# Substitutions in an antibody Fv against a DUF2283 domain-containing protein

This site on a DUF2283 domain-containing protein from Cyanophyceae confronted a binder with nonpolar surface set among charges. Its strands carried aromatic and aliphatic side chains beside basic and acidic ones, and its loops were rich in carboxylates, which are costly to bury without a partner.

Target sequence: MNSIKYDPETDAAYLRIQDGNYIESEEISDGVILDYDENDNVIAVEFLGVSTLSPSHWQKLQSQLPAIAYGQLQAFFANPIHA

Starting Fv: VH: QVQLPESGPRLVKPSETLSLTCSVSGERIIFRIADWTWIRQHPGKGLEWIGNIYRNGKTRYSPSLKTRLTISIDTSKNQFYLRLNSATAADTAVYYCARLLESFALPPGGDGGRAVWGQGTTVTVSS VL: DIVMTQSPLSLPVTPGEPASISCRSSQSLLDSDGYNLLDWYLQKPGQSPQLLIYLASNRASGVPDRFSGSGSGTYFTLKISRVEAEDVGVYYCMQDLGRLITFGQGTKVEIK

Here is the predicted structure of the unmutated complex.
């Protein structure tokens, strides 16, 4: 469970999905940002305001991420320190 | 292509405030987990970190400058700012802005544009 | 503060020959995941610094393979296997462990 990185000082987290060159981002819900490469592949997910993020905001990712990556999110947000 | 041109007065009188703007183009500040950073270089000397700001407004300042230093951000204008009060001749330097991705936020498979620097602007504090 | 000490501070080189620059930190730059938070920059004359090596050993995009970085903990090395004329400038190591960024003093590389 160490592909997600959390920075408590900025209350931000980063989930790496796959290799790729960053081109653009999209905020898909408040505090949840997808990073894309030149082929519209999701290469990372960024979280801002982790400690106050509603579960409904990140649970939208279930249909957009590989099952393994989404499982890592579930474990991360189940941890009381991150919840 | 991400660019970070610096702008502001090139001549500042002693005791006045040194004020600079970094205008970000090619990406939006609100979409990046990054250190929006100021760095300076005195004539003939090395690089000196001044401080940085995150999109949430949190700042970190060099201890040597902290008491005179304000860094601020305006995400609607896609800019961040340096304000250094009580300028002296010792503040004469080239000032750079830079966007430095945190090591944990580097995209897989490359450097991900880990560091982007502005061209630098020379500020002279003249008595 | 983490103090970064470079050696040498001046490095005259002959084109085609190797060059080596060292950087020592006052404390370990290993993060909790085992990455060394040490980057190398080149500032060519009249230019902004440009990234050469990140996380101690990874070449930045577009950087020739004659540049390599190595080391761990408190001691790091940048090597240029065959110096070219375009490699002149000032080389800096930088650390960003603990969010207070510090640079080495710089190593001026010039053709002798």
């Amino acid at each position: 469970m160490n592909s997600i990185k959390y920075d408590p000082e900025t209350d931000a987290a980063y989930l790496r999905i796959q290799d790729g060159n960053y081109i653009e981002s999209e905020e898909i819900s408040d505090g949840v940002i997808l990073d894309y490469d030149e082929n519209d592949n999701v290469i990372a997910v960024e979280f801002l305001g982790v400690s106050t993020l509603s579960p409904s905001h990140w649970q939208k990712l279930q249909s957009q991420l590989p099952a393994i990556a989404y499982g890592q999110l579930q474990a991360f947000f189940a941890n009381p320190i991150h919840a | 292509q991400v660019q970070l041109p610096e702008s502001g007065p090139r001549l500042v009188k002693p005791s006045e405030t040194l004020s600079l703007t970094c205008s970000v183009s090619g990406e939006r500040i609100i979409f990046r987990i990054a250190d929006w950073t100021w760095i300076r270089q005195h004539p003939g000397k090395g690089l000196e970190w001044i401080g940085n700001i995150y999109r949430n407004g949190k700042t970190r300042y060099s201890p040597s400058l902290k008491t005179r230093l304000t860094i601020s951000i305006d995400t609607s204008k896609n800019q961040f700012y340096l304000r250094l009060n009580s300028a002296t001749a010792a503040d004469t330097a080239v000032y750079y802005c830079a966007r430095l991705l945190e090591s944990f936020a580097l995209p897989p498979g490359g450097d991900g544009g880990r560091a982007v620097w502005g061209q630098g602007t020379t500020v002279t504090v003249s008595s | 503060d983490i103090v970064m000490t470079q050696s040498p501070l001046s490095l005259p080189v002959t084109p085609g020959e190797p060059a080596s620059i060292s950087c020592r930190s006052s404390q370990s730059l290993l993060d909790s995941d085992g990455y060394n938070l040490l980057d190398w920059y080149l500032q060519k004359p009249g230019q902004s610094p440009q990234l050469l090596i990140y996380l101690a050993s990874n070449r930045a995009s577009g950087v020739p393979d004659r540049f390599s970085g190595s080391g761990s903990g408190t001691y790091f090395t940048l090597k240029i296997s065959r110096v070219e004329a375009e490699d002149v400038g000032v080389y800096y190591c930088m650390q960003d462990l603990g969010r207070l960024i510090t640079f080495g003093q710089g190593t001026k590389v010039e053709i002798k």

Binder residues are labelled HC (heavy chain) or LC (light chain) and numbered sequentially along each chain; residues without a chain label belong to the target. All structures and binding outcomes here were computed, and none was measured.

In the starting model, HC F31 and HC I33 covered a patch around target I33 and L48, while CDR-H3 ran past Y14 and R16. Salt bridges joined HC R32 to E46, HC R60 to E9, LC R99 to D7 and E9, and LC D33 to K5.

## HC F31L and HC Y54L

Combining HC F31L with HC Y54L left predicted binding about the same, so the starting design was kept. In CDR-H1, HC L31 still lay against target E27 and I33 but no longer reached S25. In CDR-H2, HC L54 met T10 as the tyrosine had. The leucines apparently supplied much of the rings' packing.

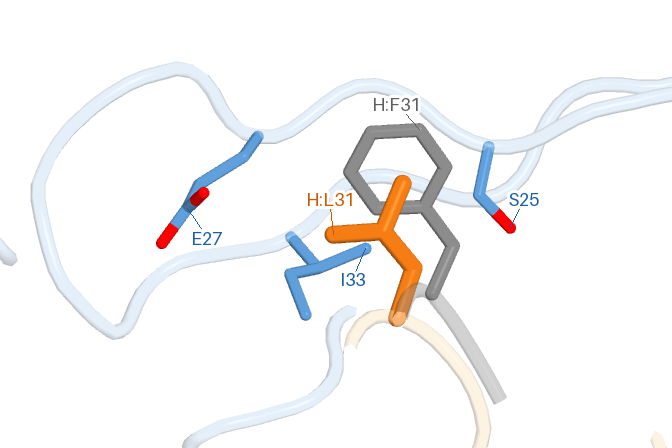
HC F31L is shown with the old side chain in gray, the new one in orange, and target S25, E27 and I33 in blue. In every panel, a dashed line is a polar contact in that particular model; a bond that most other predictions lack is treated as absent in the text.

## HC P107D

The HC P107D variant was a far poorer predicted binder. This CDR-H3 proline had only grazed Y14, G20, Y22 and I43, and the variant could not be placed reliably. Because proline restricts the backbone, its value may have lain in shaping the loop.

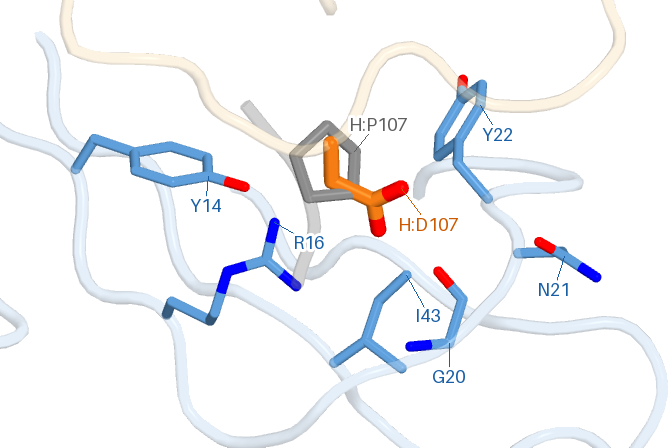
HC P107D is shown near target Y14, G20, Y22 and I43.

## HC P108D

HC P108D was expected to reduce affinity. The proline had rested against R16, Q18 and D19, with a hydrogen bond between its backbone and that of G20. No dependable complex emerged for the aspartate, although repulsion from D19 was a plausible cause.

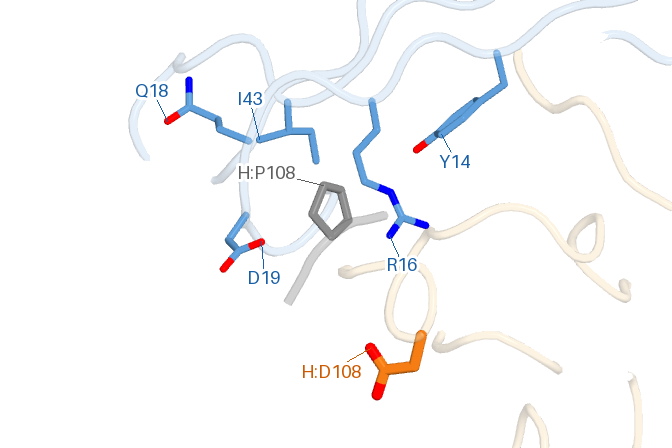
HC P108D is overlaid on the earlier pose, beside target R16, Q18 and D19.

## HC F104L and HC P107S

The predicted effect of HC F104L with HC P107S was negative. In CDR-H3, HC F104 had covered K5, D7 and Y14, whereas HC P107 made only glancing contact. The variant's binding geometry was uncertain, and a smaller packing surface, a looser loop or both could have been responsible.

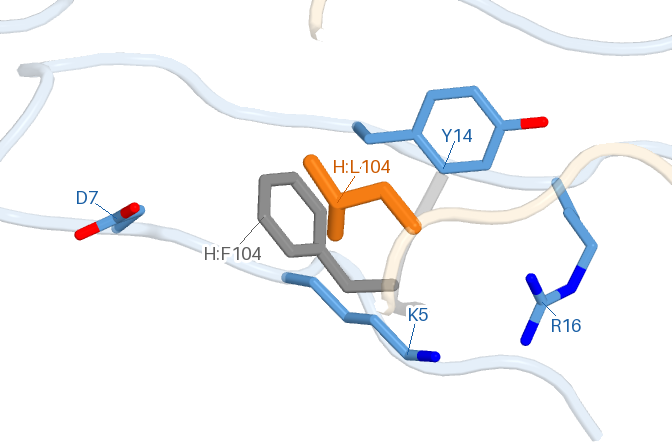
HC F104L is shown with target K5, D7, Y14 and R16.

## HC R32M and HC R60Y

A variant carrying HC R32M and HC R60Y scored far below the starting design. HC R32 in CDR-H1 had leaned on Y22 and paired with E46, and HC R60 in CDR-H2 had paired with E9. The new contacts could not be assigned, but neither replacement could form a salt bridge, which probably mattered on this acidic surface.

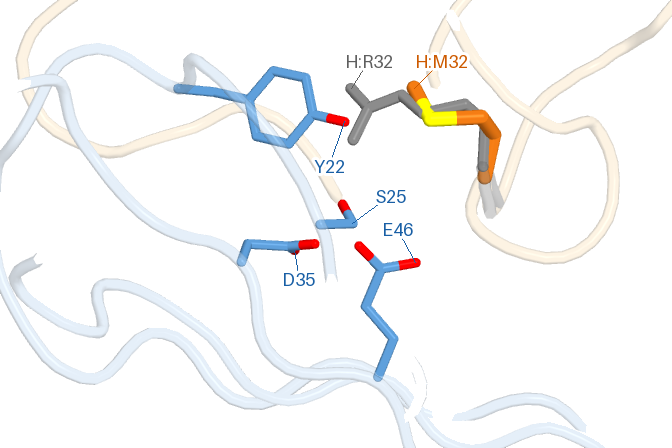
HC R32M is shown with target Y22, S25, D35 and E46.

## HC P108Y

HC P108Y gave a better predicted binder and became the best design so far. Tyrosine retained the proline's packing against R16, Q18 and D19 and reached N2, adding packing and a hydrogen bond. That reach, without added charge, seemed to outweigh the loss of the G20 backbone bond and of the contact between HC I33 and A12.

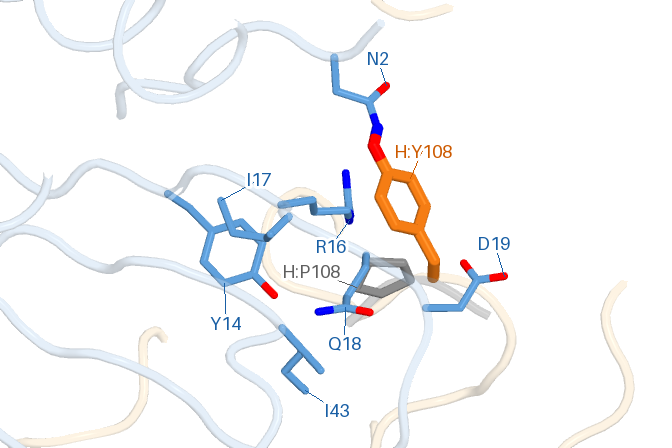
HC P108Y is shown among target N2, R16, Q18 and D19.

## HC F31R and HC A105T

Together, HC F31R and HC A105T were expected to reduce affinity sharply. HC F31 had lain on target S25 and I33, and HC A105 in CDR-H3 had met Y14 through packing and a backbone hydrogen bond. With no trustworthy model of the variant, the effect of a charge beside target I33 could not be separated from that of added bulk beside Y14.

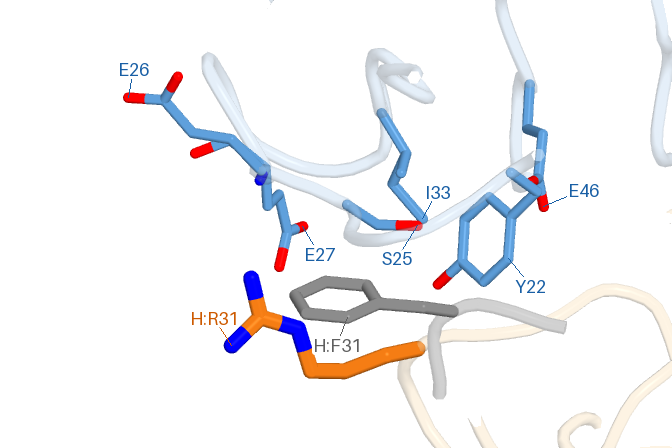
HC F31R is shown near target S25, E27 and I33.

## HC I30R and HC A105T

Pairing HC I30R with HC A105T had a positive predicted effect, and both were carried forward. HC position 30 in CDR-H1 exchanged nonpolar contact with L48 for salt bridges to E27 and D30. HC T105 still lay against Y14, but its backbone hydrogen bond moved from Y14 to R16. HC Y108 gained a hydrogen bond to D19 and contact with G20, and the HC G110 backbone bonded to N21, while HC F104 lost contact with D7.

Charge pairing and a reseated CDR-H3 could each have contributed. The threonine's presence here also suggested that HC F31R had been the larger problem in the preceding variant.

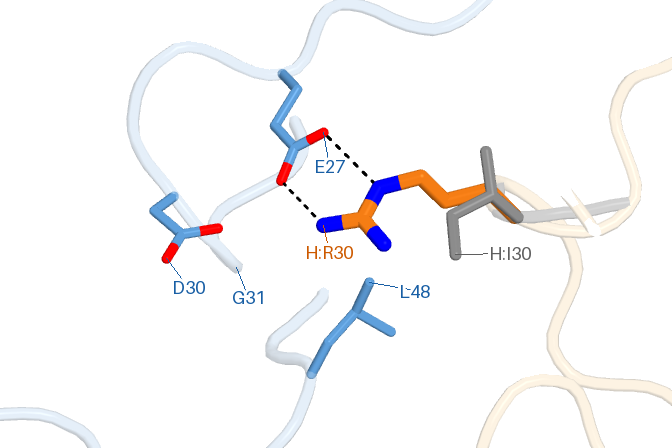
HC I30R is shown with target E27, D30, G31 and L48.

## HC F31H

HC F31H scored below the best design so far. Histidine touched target S25 and I33 just as phenylalanine had, so the contacts alone did not explain the decline. Its more polar ring may have been a poorer match for the isoleucine.

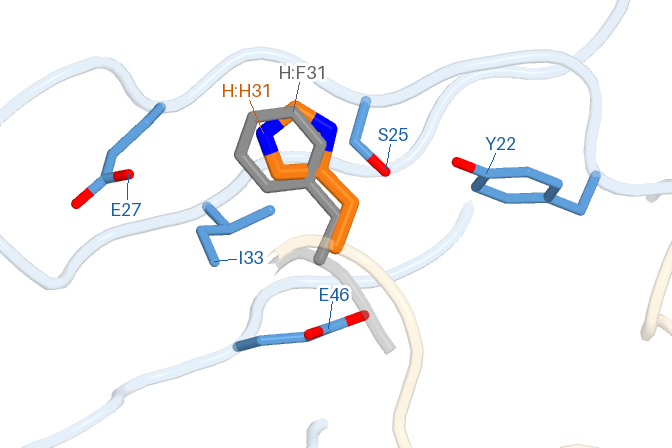
HC F31H is shown beside target S25, E27 and I33.

## HC F31L and HC Y108P

HC F31L with the reversion HC Y108P produced a much poorer predicted binder. HC L31 kept target I33 but lost S25, and HC P108 kept R16 but lost D19 and G20. Backbone hydrogen bonds from HC F104 and HC T105 to R16, and from HC G110 to N21, also disappeared. Since HC F31L had been tolerated in an earlier pair, weakened CDR-H3 contact was the likelier cause.

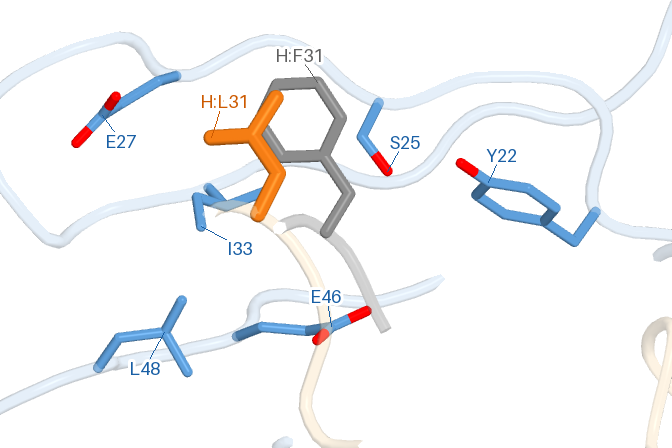
HC F31L is shown with target S25, E27, I33 and L48.

## HC N56L and LC D33F

The predicted effect of HC N56L with LC D33F was strongly negative. HC N56 in CDR-H2 had touched T10 and hydrogen-bonded to its backbone, and LC D33 in CDR-L1 had paired with K5. The variant's placement was unresolved, but neither nonpolar side chain could have reproduced those polar interactions.

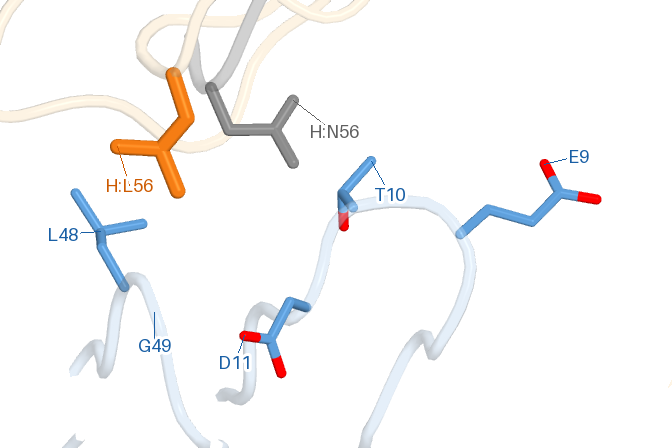
HC N56L is shown near target E9, T10 and D11.

## HC R32L and HC T105W

With HC R32L and HC T105W, the Fv scored far below the best design so far. HC L32 lost the arginine's contact with Y22 and only brushed target I33 and E46. HC W105 spread across D7, A12, A13 and Y14 but lacked the backbone bond to R16.

The binder also shifted: HC R55 switched its salt bridge from E46 to E27, HC F31 left target I33, and HC N56 lost its packing against T10. The bulky indole, the missing arginine or both may have displaced it.

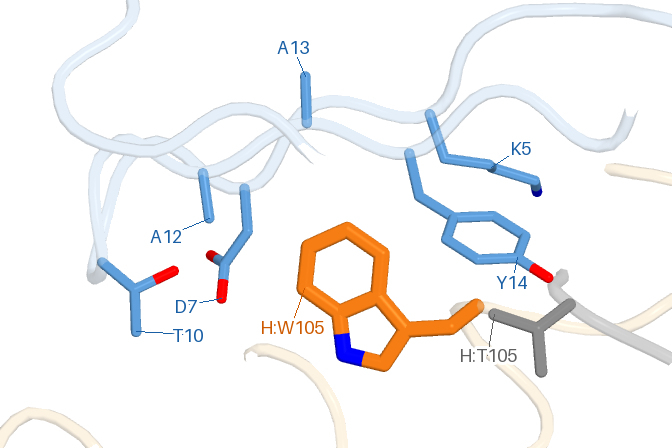
HC T105W is shown near target D7, A12, A13 and Y14, with the old binder laid onto the new pose.

## HC L100I and HC Y108I

HC L100I with HC Y108I was expected to enhance affinity, and this variant became the best design so far. HC position 100 in CDR-H3 had no persistent target contact before or after. HC I108 gave up the tyrosine's contacts with R16 and G20, but lay against D19 and bonded to it through the binder's backbone. The packing of HC Y54 on T10 was lost, as were hydrogen bonds from HC N56 to T10 and HC T105 to R16. These contacts did not explain the gain, which might have reflected loop conformation.

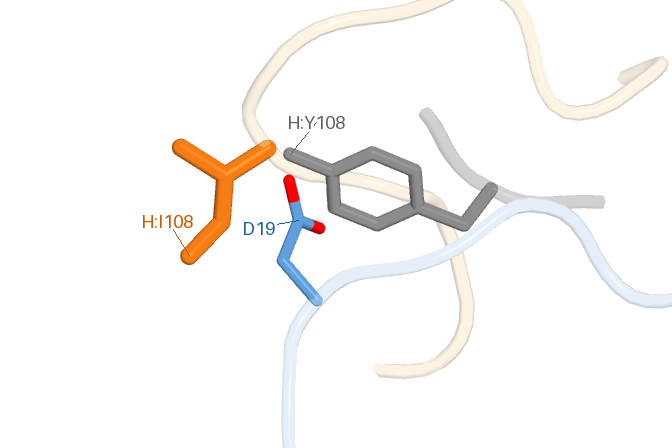
HC Y108I is shown beside target D19, with the old binder laid onto the new pose.

## LC D33E

LC D33E made no appreciable difference to predicted binding and was not retained. Glutamate preserved the salt bridge to K5, suggesting that either length of acid served. Contacts gained between HC R30 and L48, and from HC Y54 and HC N56 to T10, brought no evident benefit.

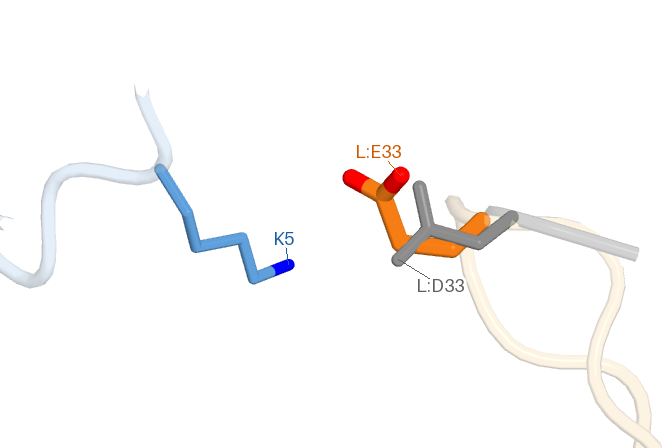
LC D33E is shown with target K5.

## HC P107S

On its own, HC P107S yielded a poorer predicted binder. Proline had only skimmed R16, D19, G20 and N21, whereas serine hydrogen-bonded to D19 and N21. HC Y54 and HC N56 also regained their interactions with T10. A decline despite these additions supported the inference that proline held CDR-H3 in a useful shape.

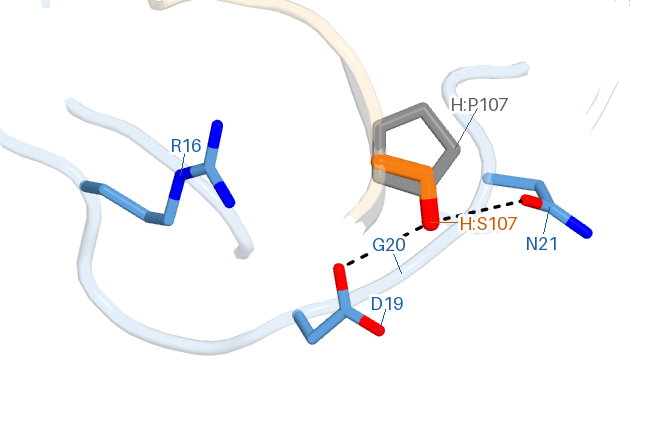
HC P107S is shown with target R16, D19, G20 and N21.

## HC P107S and LC L100P

HC P107S combined with LC L100P was expected to reduce affinity greatly. HC P107 had made only marginal contact, LC L100 in CDR-L3 had made none consistently, and the variant had no reliable binding geometry. The drop exceeded that for serine alone, perhaps because the new proline distorted CDR-L3.

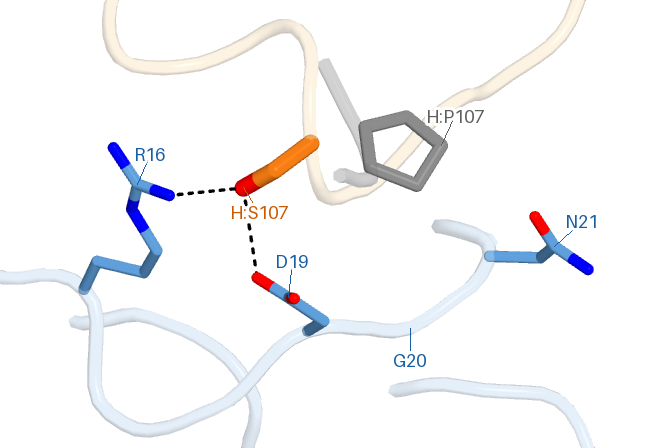
HC P107S in the paired variant is shown near target R16, D19, G20 and N21.

## HC L106F

HC L106F scored far below the best design so far. This CDR-H3 position kept its backbone hydrogen bond to R16, but HC I108 lost its bond to D19. Renewed interactions of HC Y54 and HC N56 with T10 did not compensate. The larger ring may have disturbed the loop, although the contacts only partly accounted for so large a decline.

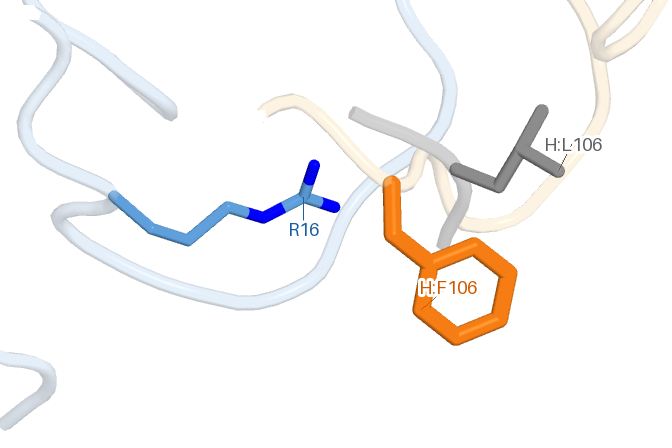
HC L106F is shown beside target R16.

## The design with HC I30R, HC L100I, HC A105T and HC P108I

The best design overall carried HC I30R, HC L100I, HC A105T and HC P108I, with the light chain unchanged. It was a far better predicted binder than the starting Fv, and its interface was modelled with moderate confidence.

Final Fv: VH: QVQLPESGPRLVKPSETLSLTCSVSGERIRFRIADWTWIRQHPGKGLEWIGNIYRNGKTRYSPSLKTRLTISIDTSKNQFYLRLNSATAADTAVYYCARILESFTLPIGGDGGRAVWGQGTTVTVSS VL: DIVMTQSPLSLPVTPGEPASISCRSSQSLLDSDGYNLLDWYLQKPGQSPQLLIYLASNRASGVPDRFSGSGSGTYFTLKISRVEAEDVGVYYCMQDLGRLITFGQGTKVEIK

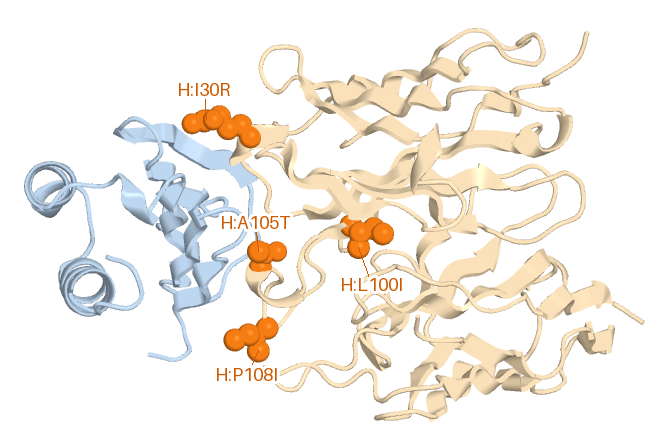
The whole complex is shown with the target in pale blue, the binder in pale orange, and side chains that differ from the start as orange spheres.

## What the predictions favored

The predictions favored a CDR-H3 that engaged the target through its backbone, with HC F104 and HC L106 bonding to R16, and HC I108 and HC G109 to D19. The aromatic HC F104 and the small HC T105 covered Y14. Leucine was preferred to phenylalanine at HC 106, and proline to serine or aspartate at HC 107. HC 108 did best with a large uncharged side chain, either tyrosine or, alongside HC L100I, isoleucine.

Around that loop, the favored design placed the nonpolar HC F31 on target I33, HC R32 on Y22 and the polar HC N56 on T10. It matched charges through HC R30 with E27, HC R55 with E46, and an acid at LC 33 with K5.

The predictions disfavored aspartate near the target's D19 loop and a more polar ring at HC 31. With less certainty, because they were tested only in pairs, they also disfavored arginine at HC 31, tryptophan at HC 105, proline at LC 100, and hydrophobic replacements for the charged and polar contact residues. Added contacts were not enough for a better prediction, and preserving the shape of CDR-H3 appeared to matter at least as much.